# Side-chain substitutions in an antibody Fv modelled against a BrnT family toxin

The target was a BrnT family toxin from the Rhizobium/Agrobacterium group.

Target sequence: MRKHGVGFQTAIRIFENAVLSWVDERAAYGELRHHTIGQIEGVVFLAVIHTDRAGKIRLISARPANRRERKRYDEEIRKRVEP

Starting Fv, with heavy (H:) and light (L:) chains each numbered sequentially: VH: DVQLQESGPSLVKPSQTLSLTCSVTGDSIENYSWSWIRKFPGNRLEYMGFVSLSGNTNYNPSLKSRISITRDTSKNQYYLDLNSVTTEDTATYYCANSYGYYWGQGTLVTVSA VL: DIVLTQSPATLSVTPGNSVSLSCRASQSVSQNLHWYQQKSHESPRLLIKYVKYRISGIPSRFSGSGSGTDFTLSINSVETEDFGMYFCQQDIFNRITFGGGTKLEIK

Co-folded model of the target and the binder:
Amino acid sequence: MRKHGVGFQTAIRIFENAVLSWVDERAAYGELRHHTIGQIEGVVFLAVIHTDRAGKIRLISARPANRRERKRYDEEIRKRVEP
Amino acid sequence: DVQLQESGPSLVKPSQTLSLTCSVTGDSIENYSWSWIRKFPGNRLEYMGFVSLSGNTNYNPSLKSRISITRDTSKNQYYLDLNSVTTEDTATYYCANSYGYYWGQGTLVTVSA
Amino acid sequence: DIVLTQSPATLSVTPGNSVSLSCRASQSVSQNLHWYQQKSHESPRLLIKYVKYRISGIPSRFSGSGSGTDFTLSINSVETEDFGMYFCQQDIFNRITFGGGTKLEIK
Repeated sequence: MRKHGVGFQTAIRIFENAVLSWVDERAAYGELRHHTIGQIEGVVFLAVIHTDRAGKIRLISARPANRRERKRYDEEIRKRVEP
Repeated sequence: DVQLQESGPSLVKPSQTLSLTCSVTGDSIENYSWSWIRKFPGNRLEYMGFVSLSGNTNYNPSLKSRISITRDTSKNQYYLDLNSVTTEDTATYYCANSYGYYWGQGTLVTVSA
Repeated sequence: DIVLTQSPATLSVTPGNSVSLSCRASQSVSQNLHWYQQKSHESPRLLIKYVKYRISGIPSRFSGSGSGTDFTLSINSVETEDFGMYFCQQDIFNRITFGGGTKLEIK
């Protein structure tokens, strides 16, 4: 049986480090949803869906990042500033 | 309704530590990430850093050796300490939640002998 | 650091006319670009997050567009209360920087 999701107290820790985020194209009335990829201690990579209601982060779901998401994160973080 | 107010000295001598307090009302500081931003003469804004929901910090690398941002959840306050100031640290200092929805009024801090 | 270059530095406009303010990033910030207004002796006021999403209470004459490195704040039919400084801000990868600002002033 595969586990679904990750505990939100653990998942919230990704926001302490570099994250890659984008807005859900269906931006809700008065509430934006975000898809965020981040990591904890460089080891655990998570894909998180959350809202930003006036600066309060409310997690909707959290799961391990898949291979494509981890590659995307690595590419974007490593290629921050190119001379 | 969330409200923020900066407090602290308006004049600090070079080489001393600049210490500011942000008092938050209307909600618990545990529900937000909290930032310090400063505005230099000439209207340039600089992001200084934040303290996260879990109490961890993230600082502007240019300030990392001199800055400390802390919080006290029992007082619903968070703080800025900036060590070894010079006249180049003269600015208006703002506290804000990290996503920019709530800002304090700002406090001008002048560094001069 | 990602440099945000705002142009023009000063924009003079007669109330009732429309203006566009430019923000250019030194490298892509994707959609992580936000707009603030700051009037004289006031704190910054968040106008728009994520390029185009207007904050509650911000008049519909404000709109944003762009992506990647080129962004625009548009003000349709400028009103007298709109004069002041405008800043873009990016927060990609939690490394926050601001643009140098555009001063909107009465012509």

All structures and effects on binding described here were predicted by computation, and none was measured in the laboratory.

## CDR-H2 and the helix bearing Glu16

The first mutant, H:Asn56→Lys, was inferior by the score to the template, the best design so far and at this stage the starting Fv. H:Asn56 had packed against and hydrogen-bonded to the target's Glu16 (target residues carry no prefix). Although lysine could in principle pair with that carboxylate, the mutant could not be placed reliably, suggesting that opposite charge alone was insufficient.

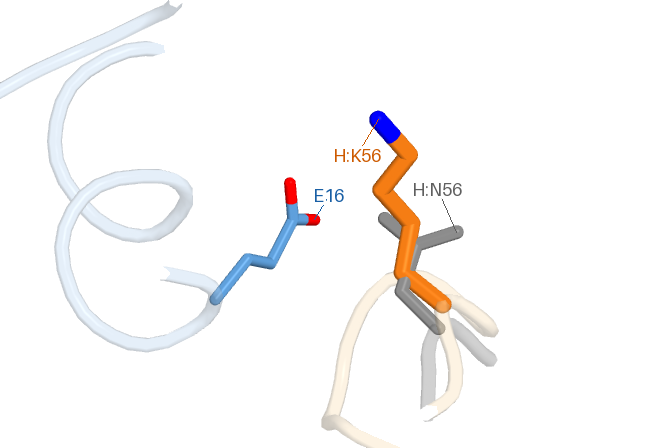
H:Asn56→Lys beside Glu16, with the old side chain in gray, the new one in orange and target residues in blue. The close-ups each come from a single predicted structure, whose polar contacts are dashed; some don't hold up in repeat predictions, and the text doesn't count them.

H:Ser52→Asn/H:Ser54→Arg was expected to reduce affinity. In the template, H:Ser52 lay against Glu16 and H:Ser54 hydrogen-bonded to it. No dependable binding mode emerged for the mutant. Larger side chains may have crowded the glutamate, but the two effects could not be separated.

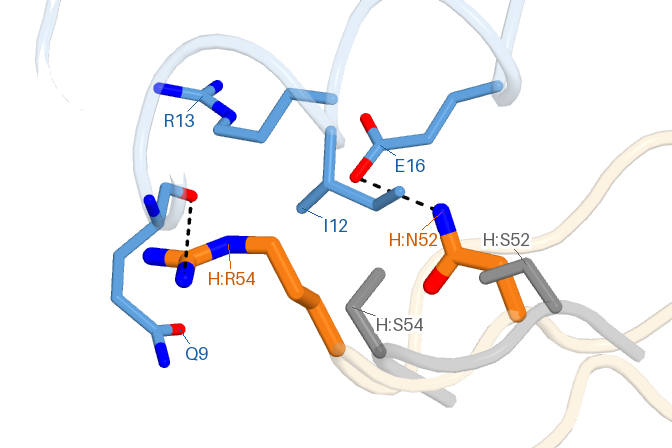
H:Ser52→Asn/H:Ser54→Arg with Gln9, Ile12, Arg13 and Glu16.

## Light-chain contacts and the Gly55 loop

With L:Tyr50→His, the score was essentially unchanged, and the template was kept. The CDR-L2 tyrosine had covered Val23, Leu32 and His34. The smaller imidazole retained Val23 and His34 but lost Leu32, while L:Ile2 gained a contact with Arg80. A smaller ring thus appeared adequate here.

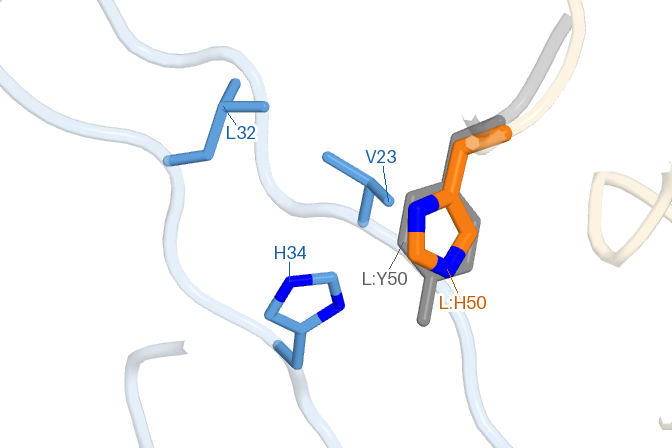
L:Tyr50→His with Val23, Leu32 and His34.

A reduction in affinity was predicted for L:Asn94→His. This CDR-L3 asparagine had formed hydrogen bonds with the main chain of Phe15 and Asn17, where a target helix gives way to a loop. The mutant's placement was uncertain. A rigid imidazole probably could not reproduce the bonding geometry of the compact amide.

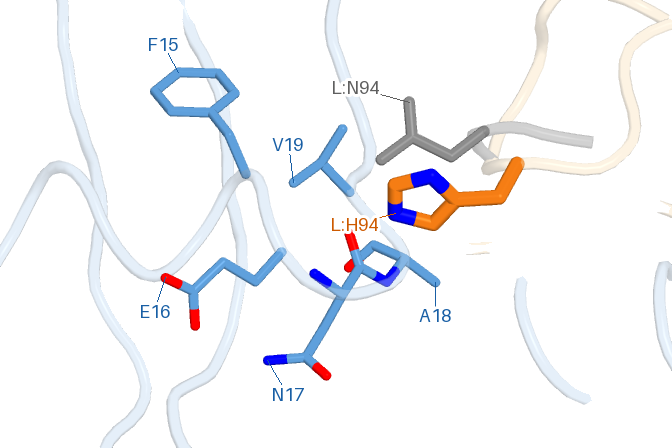
L:Asn94→His with the segment from Phe15 to Val19.

H:Tyr99→Ser left the expected affinity about the same and was not adopted. The CDR-H3 ring had rested on Asp52, Gly55 and Ile57, whereas serine hydrogen-bonded to the Gly55 backbone. H:Asn97 also gained a bond to the Ala54 backbone, and H:Tyr101 lost contact with Gly55. Polar bonds to the loop seemed to offset the lost packing.

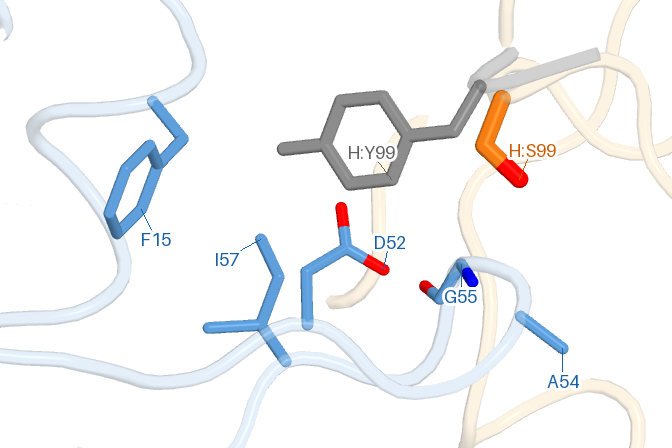
H:Tyr99→Ser with Phe15, Asp52, Ala54, Gly55 and Ile57.

## Aromatic side chains of the binder

The double mutant H:Tyr32→Gln/L:Phe93→Tyr proved inferior by the score. H:Tyr32 of CDR-H1 had lain against Gly55 and Lys56, and L:Phe93 of CDR-L3 occupied a largely nonpolar patch formed by Ala18, Val19, Leu20, Glu76 and Ile77. No trustworthy complex was obtained. Either removing the first ring or adding a hydroxyl to the second could have been responsible.

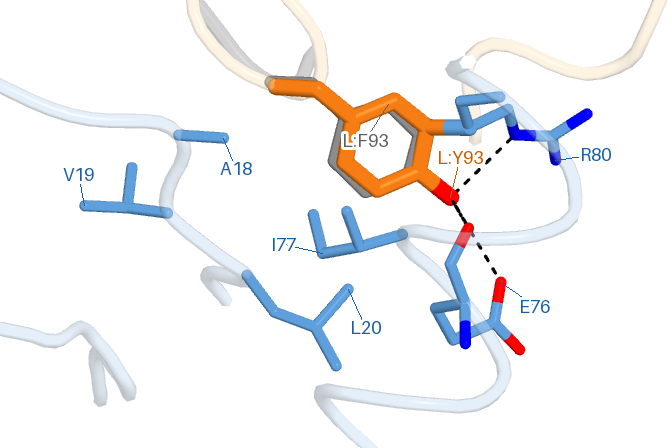
L:Phe93→Tyr with Ala18, Val19, Leu20, Glu76, Ile77 and Arg80.

For H:Tyr32→Trp/L:Gln31→Met, the model anticipated reduced affinity. L:Gln31 had only grazed Val23 and Glu25, while H:Tyr32 had packed on Gly55 and Lys56. The new contacts could not be established. An indole may have fitted that loop poorly, although the methionine could not be excluded as the cause.

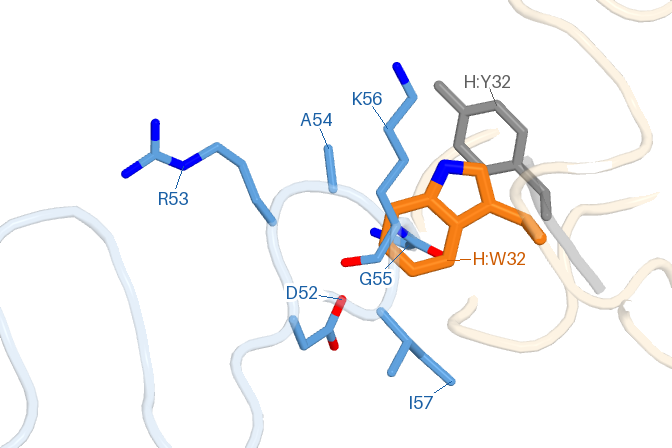
H:Tyr32→Trp, superimposed on the template's pose, with the segment from Asp52 to Ile57.

H:Tyr102→Leu/L:Phe93→Val also scored as inferior. It replaced the CDR-H3 ring lying on Ala54 and the ring filling the patch around Leu20 and Ile77, and its orientation on the target remained unresolved. Valine, short and branched near the backbone, may have underfilled the patch, but neither substitution was examined alone.

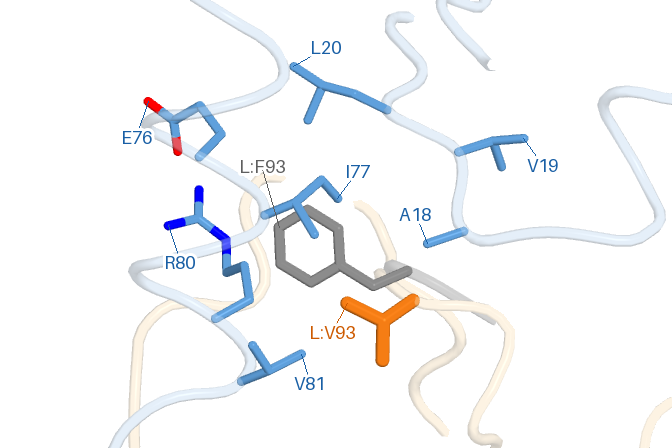
L:Phe93→Val with Ala18, Val19, Leu20, Glu76, Ile77, Arg80 and Val81.

Combining H:Ser52→His/H:Tyr101→Trp was expected to reduce affinity. The serine had adjoined Glu16, and the CDR-H3 tyrosine had contacted Asp52, Ala54 and Gly55. Both replacements added bulk where the binder already met the target, a plausible but unconfirmed reason why no convincing pose was found.

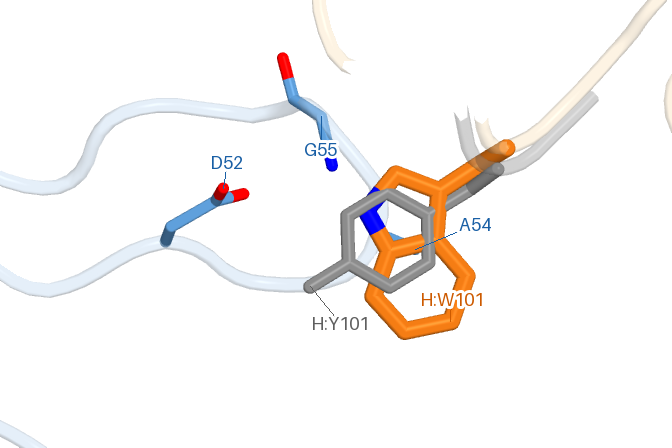
H:Tyr101→Trp with Asp52, Ala54 and Gly55.

## Polar groups around Val81, Lys56, Glu16 and His34

The mutant H:Ser52→Asn/L:Gln27→Leu was inferior to the template by the score. L:Gln27 of CDR-L1 had hydrogen-bonded to the Val81 backbone, which a leucine side chain cannot do, and H:Ser52 had packed on Glu16. The model gave no reliable arrangement. Every mutant enlarging H:Ser52 had fared poorly, but each carried a second substitution, so the position's role remained uncertain.

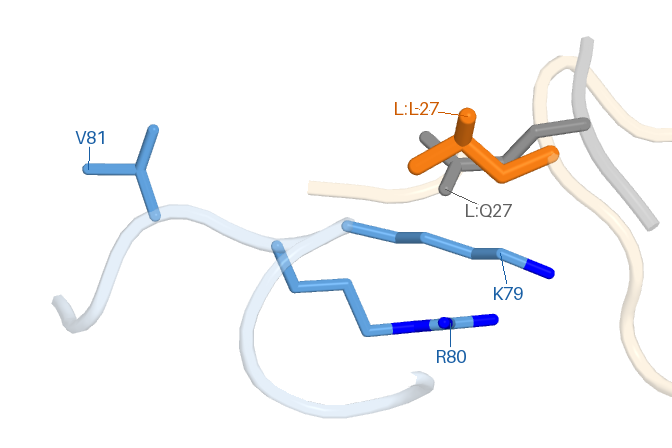
L:Gln27→Leu with Lys79, Arg80 and Val81.

H:Tyr32→Phe, made alone, lowered the expected affinity. It preserved the ring that had packed on Gly55 and Lys56 and removed only the hydroxyl, yet the complex was no longer predicted with confidence. The template's contacts did not explain this sensitivity. Together with the glutamine and tryptophan mutants, it suggested a preference for tyrosine itself.

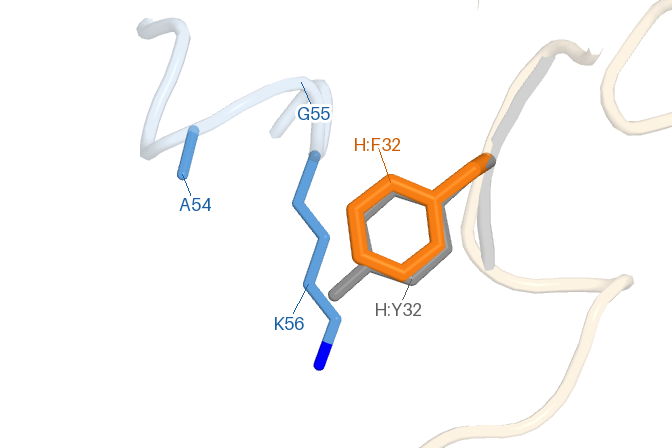
H:Tyr32→Phe with Ala54, Gly55 and Lys56.

The score of H:Asn56→Arg was comparable to that of the template, which was retained. Arginine still packed on Glu16 and replaced the hydrogen bond with a salt bridge, but it also approached the like-charged Arg13, and L:Tyr50 lost contact with Leu32. Attraction and repulsion may have cancelled. Its branched, planar end perhaps mimicked the amide better than lysine had.

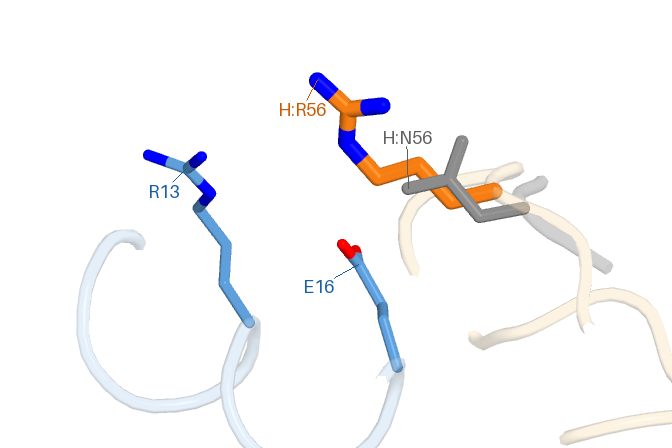
H:Asn56→Arg with Arg13 and Glu16.

Affinity was predicted to fall with H:Asn97→Phe/L:Tyr50→Phe. H:Asn97 of CDR-H3 had made only marginal contact with Ala54 and Gly55, while L:Tyr50 had covered Val23, Leu32 and His34. The mutant lacked a well-defined pose. A bulky ring beside the loop may have interfered, or L:50 may have needed a polar ring, as both tyrosine and histidine provided.

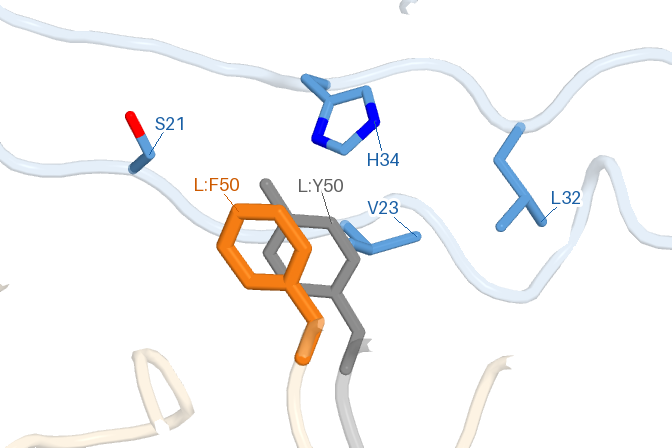
L:Tyr50→Phe with Ser21, Val23, Leu32 and His34.

H:Phe50→Ile/H:Tyr101→Phe gave an inferior score. H:Phe50 of CDR-H2 had just brushed Phe15, and H:Tyr101 had lain on Asp52, Ala54 and Gly55. With no reliable model of the mutant, these contacts did not reveal whether the lost ring or the lost hydroxyl mattered more.

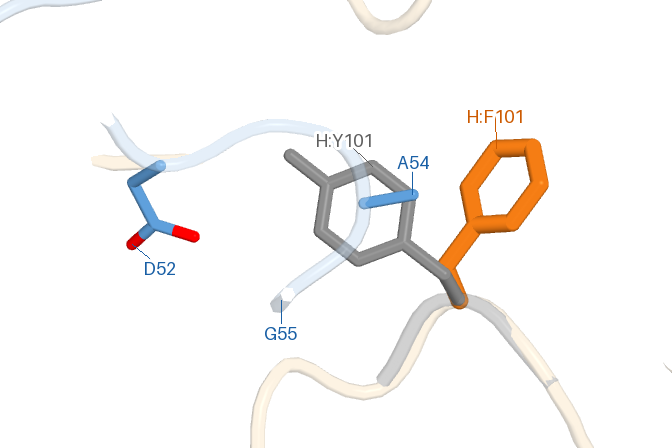
H:Tyr101→Phe with Asp52, Ala54 and Gly55.

The pair H:Asp27→Met/H:Tyr99→Met was expected to reduce affinity. It removed the CDR-H1 carboxylate that had formed a salt bridge with Lys56, along with the ring on Asp52, Gly55 and Ile57, and the resulting pose was doubtful. Since serine had been tolerated at H:99, the lost salt bridge was the likelier cause, although methionine might have behaved differently from serine.

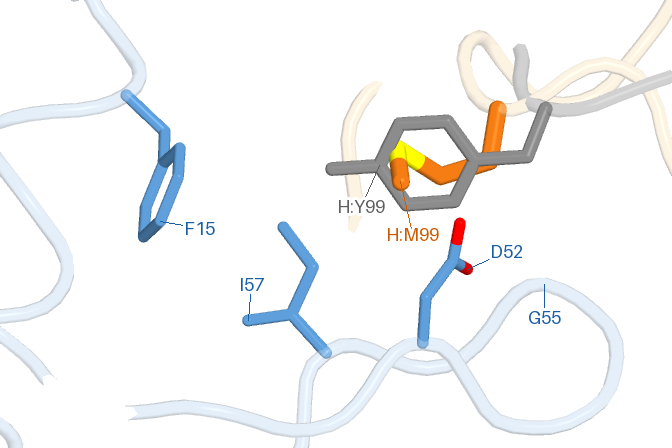
H:Tyr99→Met with Phe15, Asp52, Gly55 and Ile57.

## The Phe15–Leu20 segment and its surroundings

L:Lys49→Arg/L:Phe93→Leu was superior by the score and became the template. Leucine kept the contacts with Ala18, Val19, Leu20, Glu76 and Ile77 and added a main-chain hydrogen bond with Val19. The framework arginine, like the lysine, only skimmed Asp52, and L:Tyr50 lost Leu32. Leucine may have let the backbones approach while filling the patch better than valine, but its contribution was not isolated.

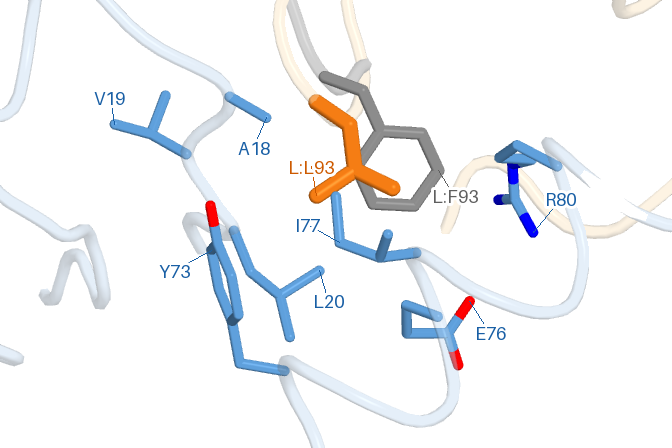
L:Phe93→Leu with Ala18, Val19, Leu20, Tyr73, Glu76, Ile77 and Arg80.

On this template, L:Ser30→Leu was expected to enhance affinity and was carried forward. The CDR-L1 serine had made no persistent contact, whereas leucine lightly touched Leu20 and Glu76. It may have extended the nonpolar cover beside L:Leu93, although such faint contacts explained the gain only in part.

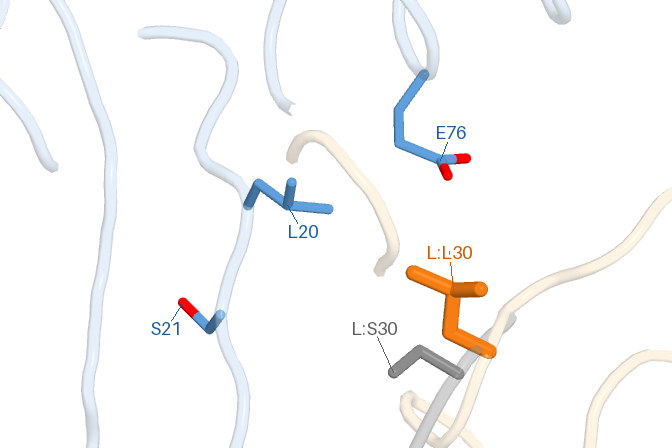
L:Ser30→Leu with Leu20, Ser21 and Glu76.

H:Ser33→His/L:Asp91→Asn, added next, was superior by the score and was retained. Neither original residue had steadily contacted the target. The CDR-H1 histidine packed on Phe15, while the CDR-L3 asparagine still made no lasting contact. H:Asn97 gained a hydrogen bond to the Ala54 backbone, whereas H:Tyr99 lost Ile57 and H:Tyr101 lost Asp52 and Gly55. The new ring packing offered one explanation, but an indirect benefit from removing the aspartate's charge was also possible.

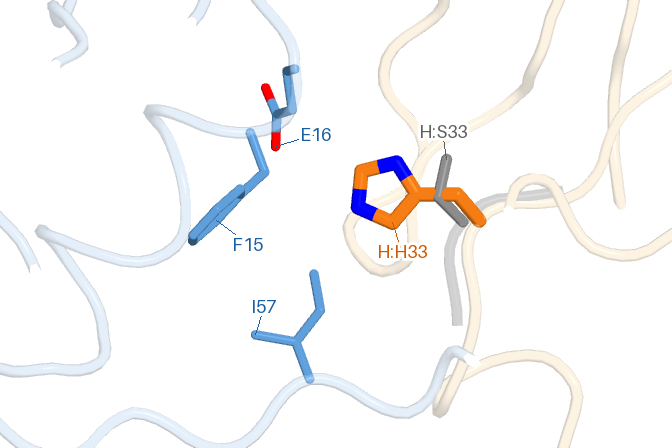
H:Ser33→His with Phe15, Glu16 and Ile57.

## The assembled interface

The best design carried H:Ser33→His/L:Ser30→Leu/L:Lys49→Arg/L:Asp91→Asn/L:Phe93→Leu. It was far superior to the starting Fv by the score, and its interface was predicted with confidence.

Final Fv: VH: DVQLQESGPSLVKPSQTLSLTCSVTGDSIENYHWSWIRKFPGNRLEYMGFVSLSGNTNYNPSLKSRISITRDTSKNQYYLDLNSVTTEDTATYYCANSYGYYWGQGTLVTVSA VL: DIVLTQSPATLSVTPGNSVSLSCRASQSVLQNLHWYQQKSHESPRLLIRYVKYRISGIPSRFSGSGSGTDFTLSINSVETEDFGMYFCQQNILNRITFGGGTKLEIK

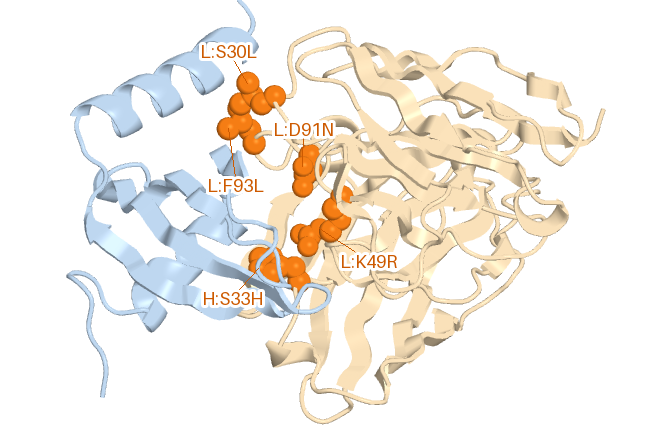
The final complex, with the target in pale blue, the binder in pale orange and side chains that differ from the start as orange spheres.

Around Glu16, the predictions favored small, neutral hydrogen-bond donors. H:Ser52, H:Ser54 and H:Asn56 bonded to the glutamate, and H:Asn58 reached its backbone. Nearby, H:Leu53 covered Ile12, the H:His33 ring lay on Phe15, and the L:Asn94 amide engaged the main chain of Phe15 and Asn17.

The patch around Leu20 and Ile77 was best served by aliphatic side chains of intermediate size, with L:Leu93 at its centre and L:Ile92 and L:Leu30 alongside. Polar aromatic rings at L:50 and L:53 suited the surface around Val23. The Ala54–Gly55 loop accommodated tyrosines and backbone hydrogen bonds, with H:Tyr32 sensitive to change and H:Tyr99 more permissive. Complementary charges flanked it, as H:Asp27 paired with Lys56 and, in the final model, L:Arg49 with Asp52.

The predictions argued against replacing H:Tyr32 or L:Asn94, and against lysine at H:56, where even arginine brought no gain. Less certainly, because the evidence came from double mutants, they disfavored enlarging the CDR-H2 serines, removing H:Asp27, or placing tyrosine or valine at L:93. Overall, they favored preserving the polar anchors while adding moderate packing at Phe15 and Leu20.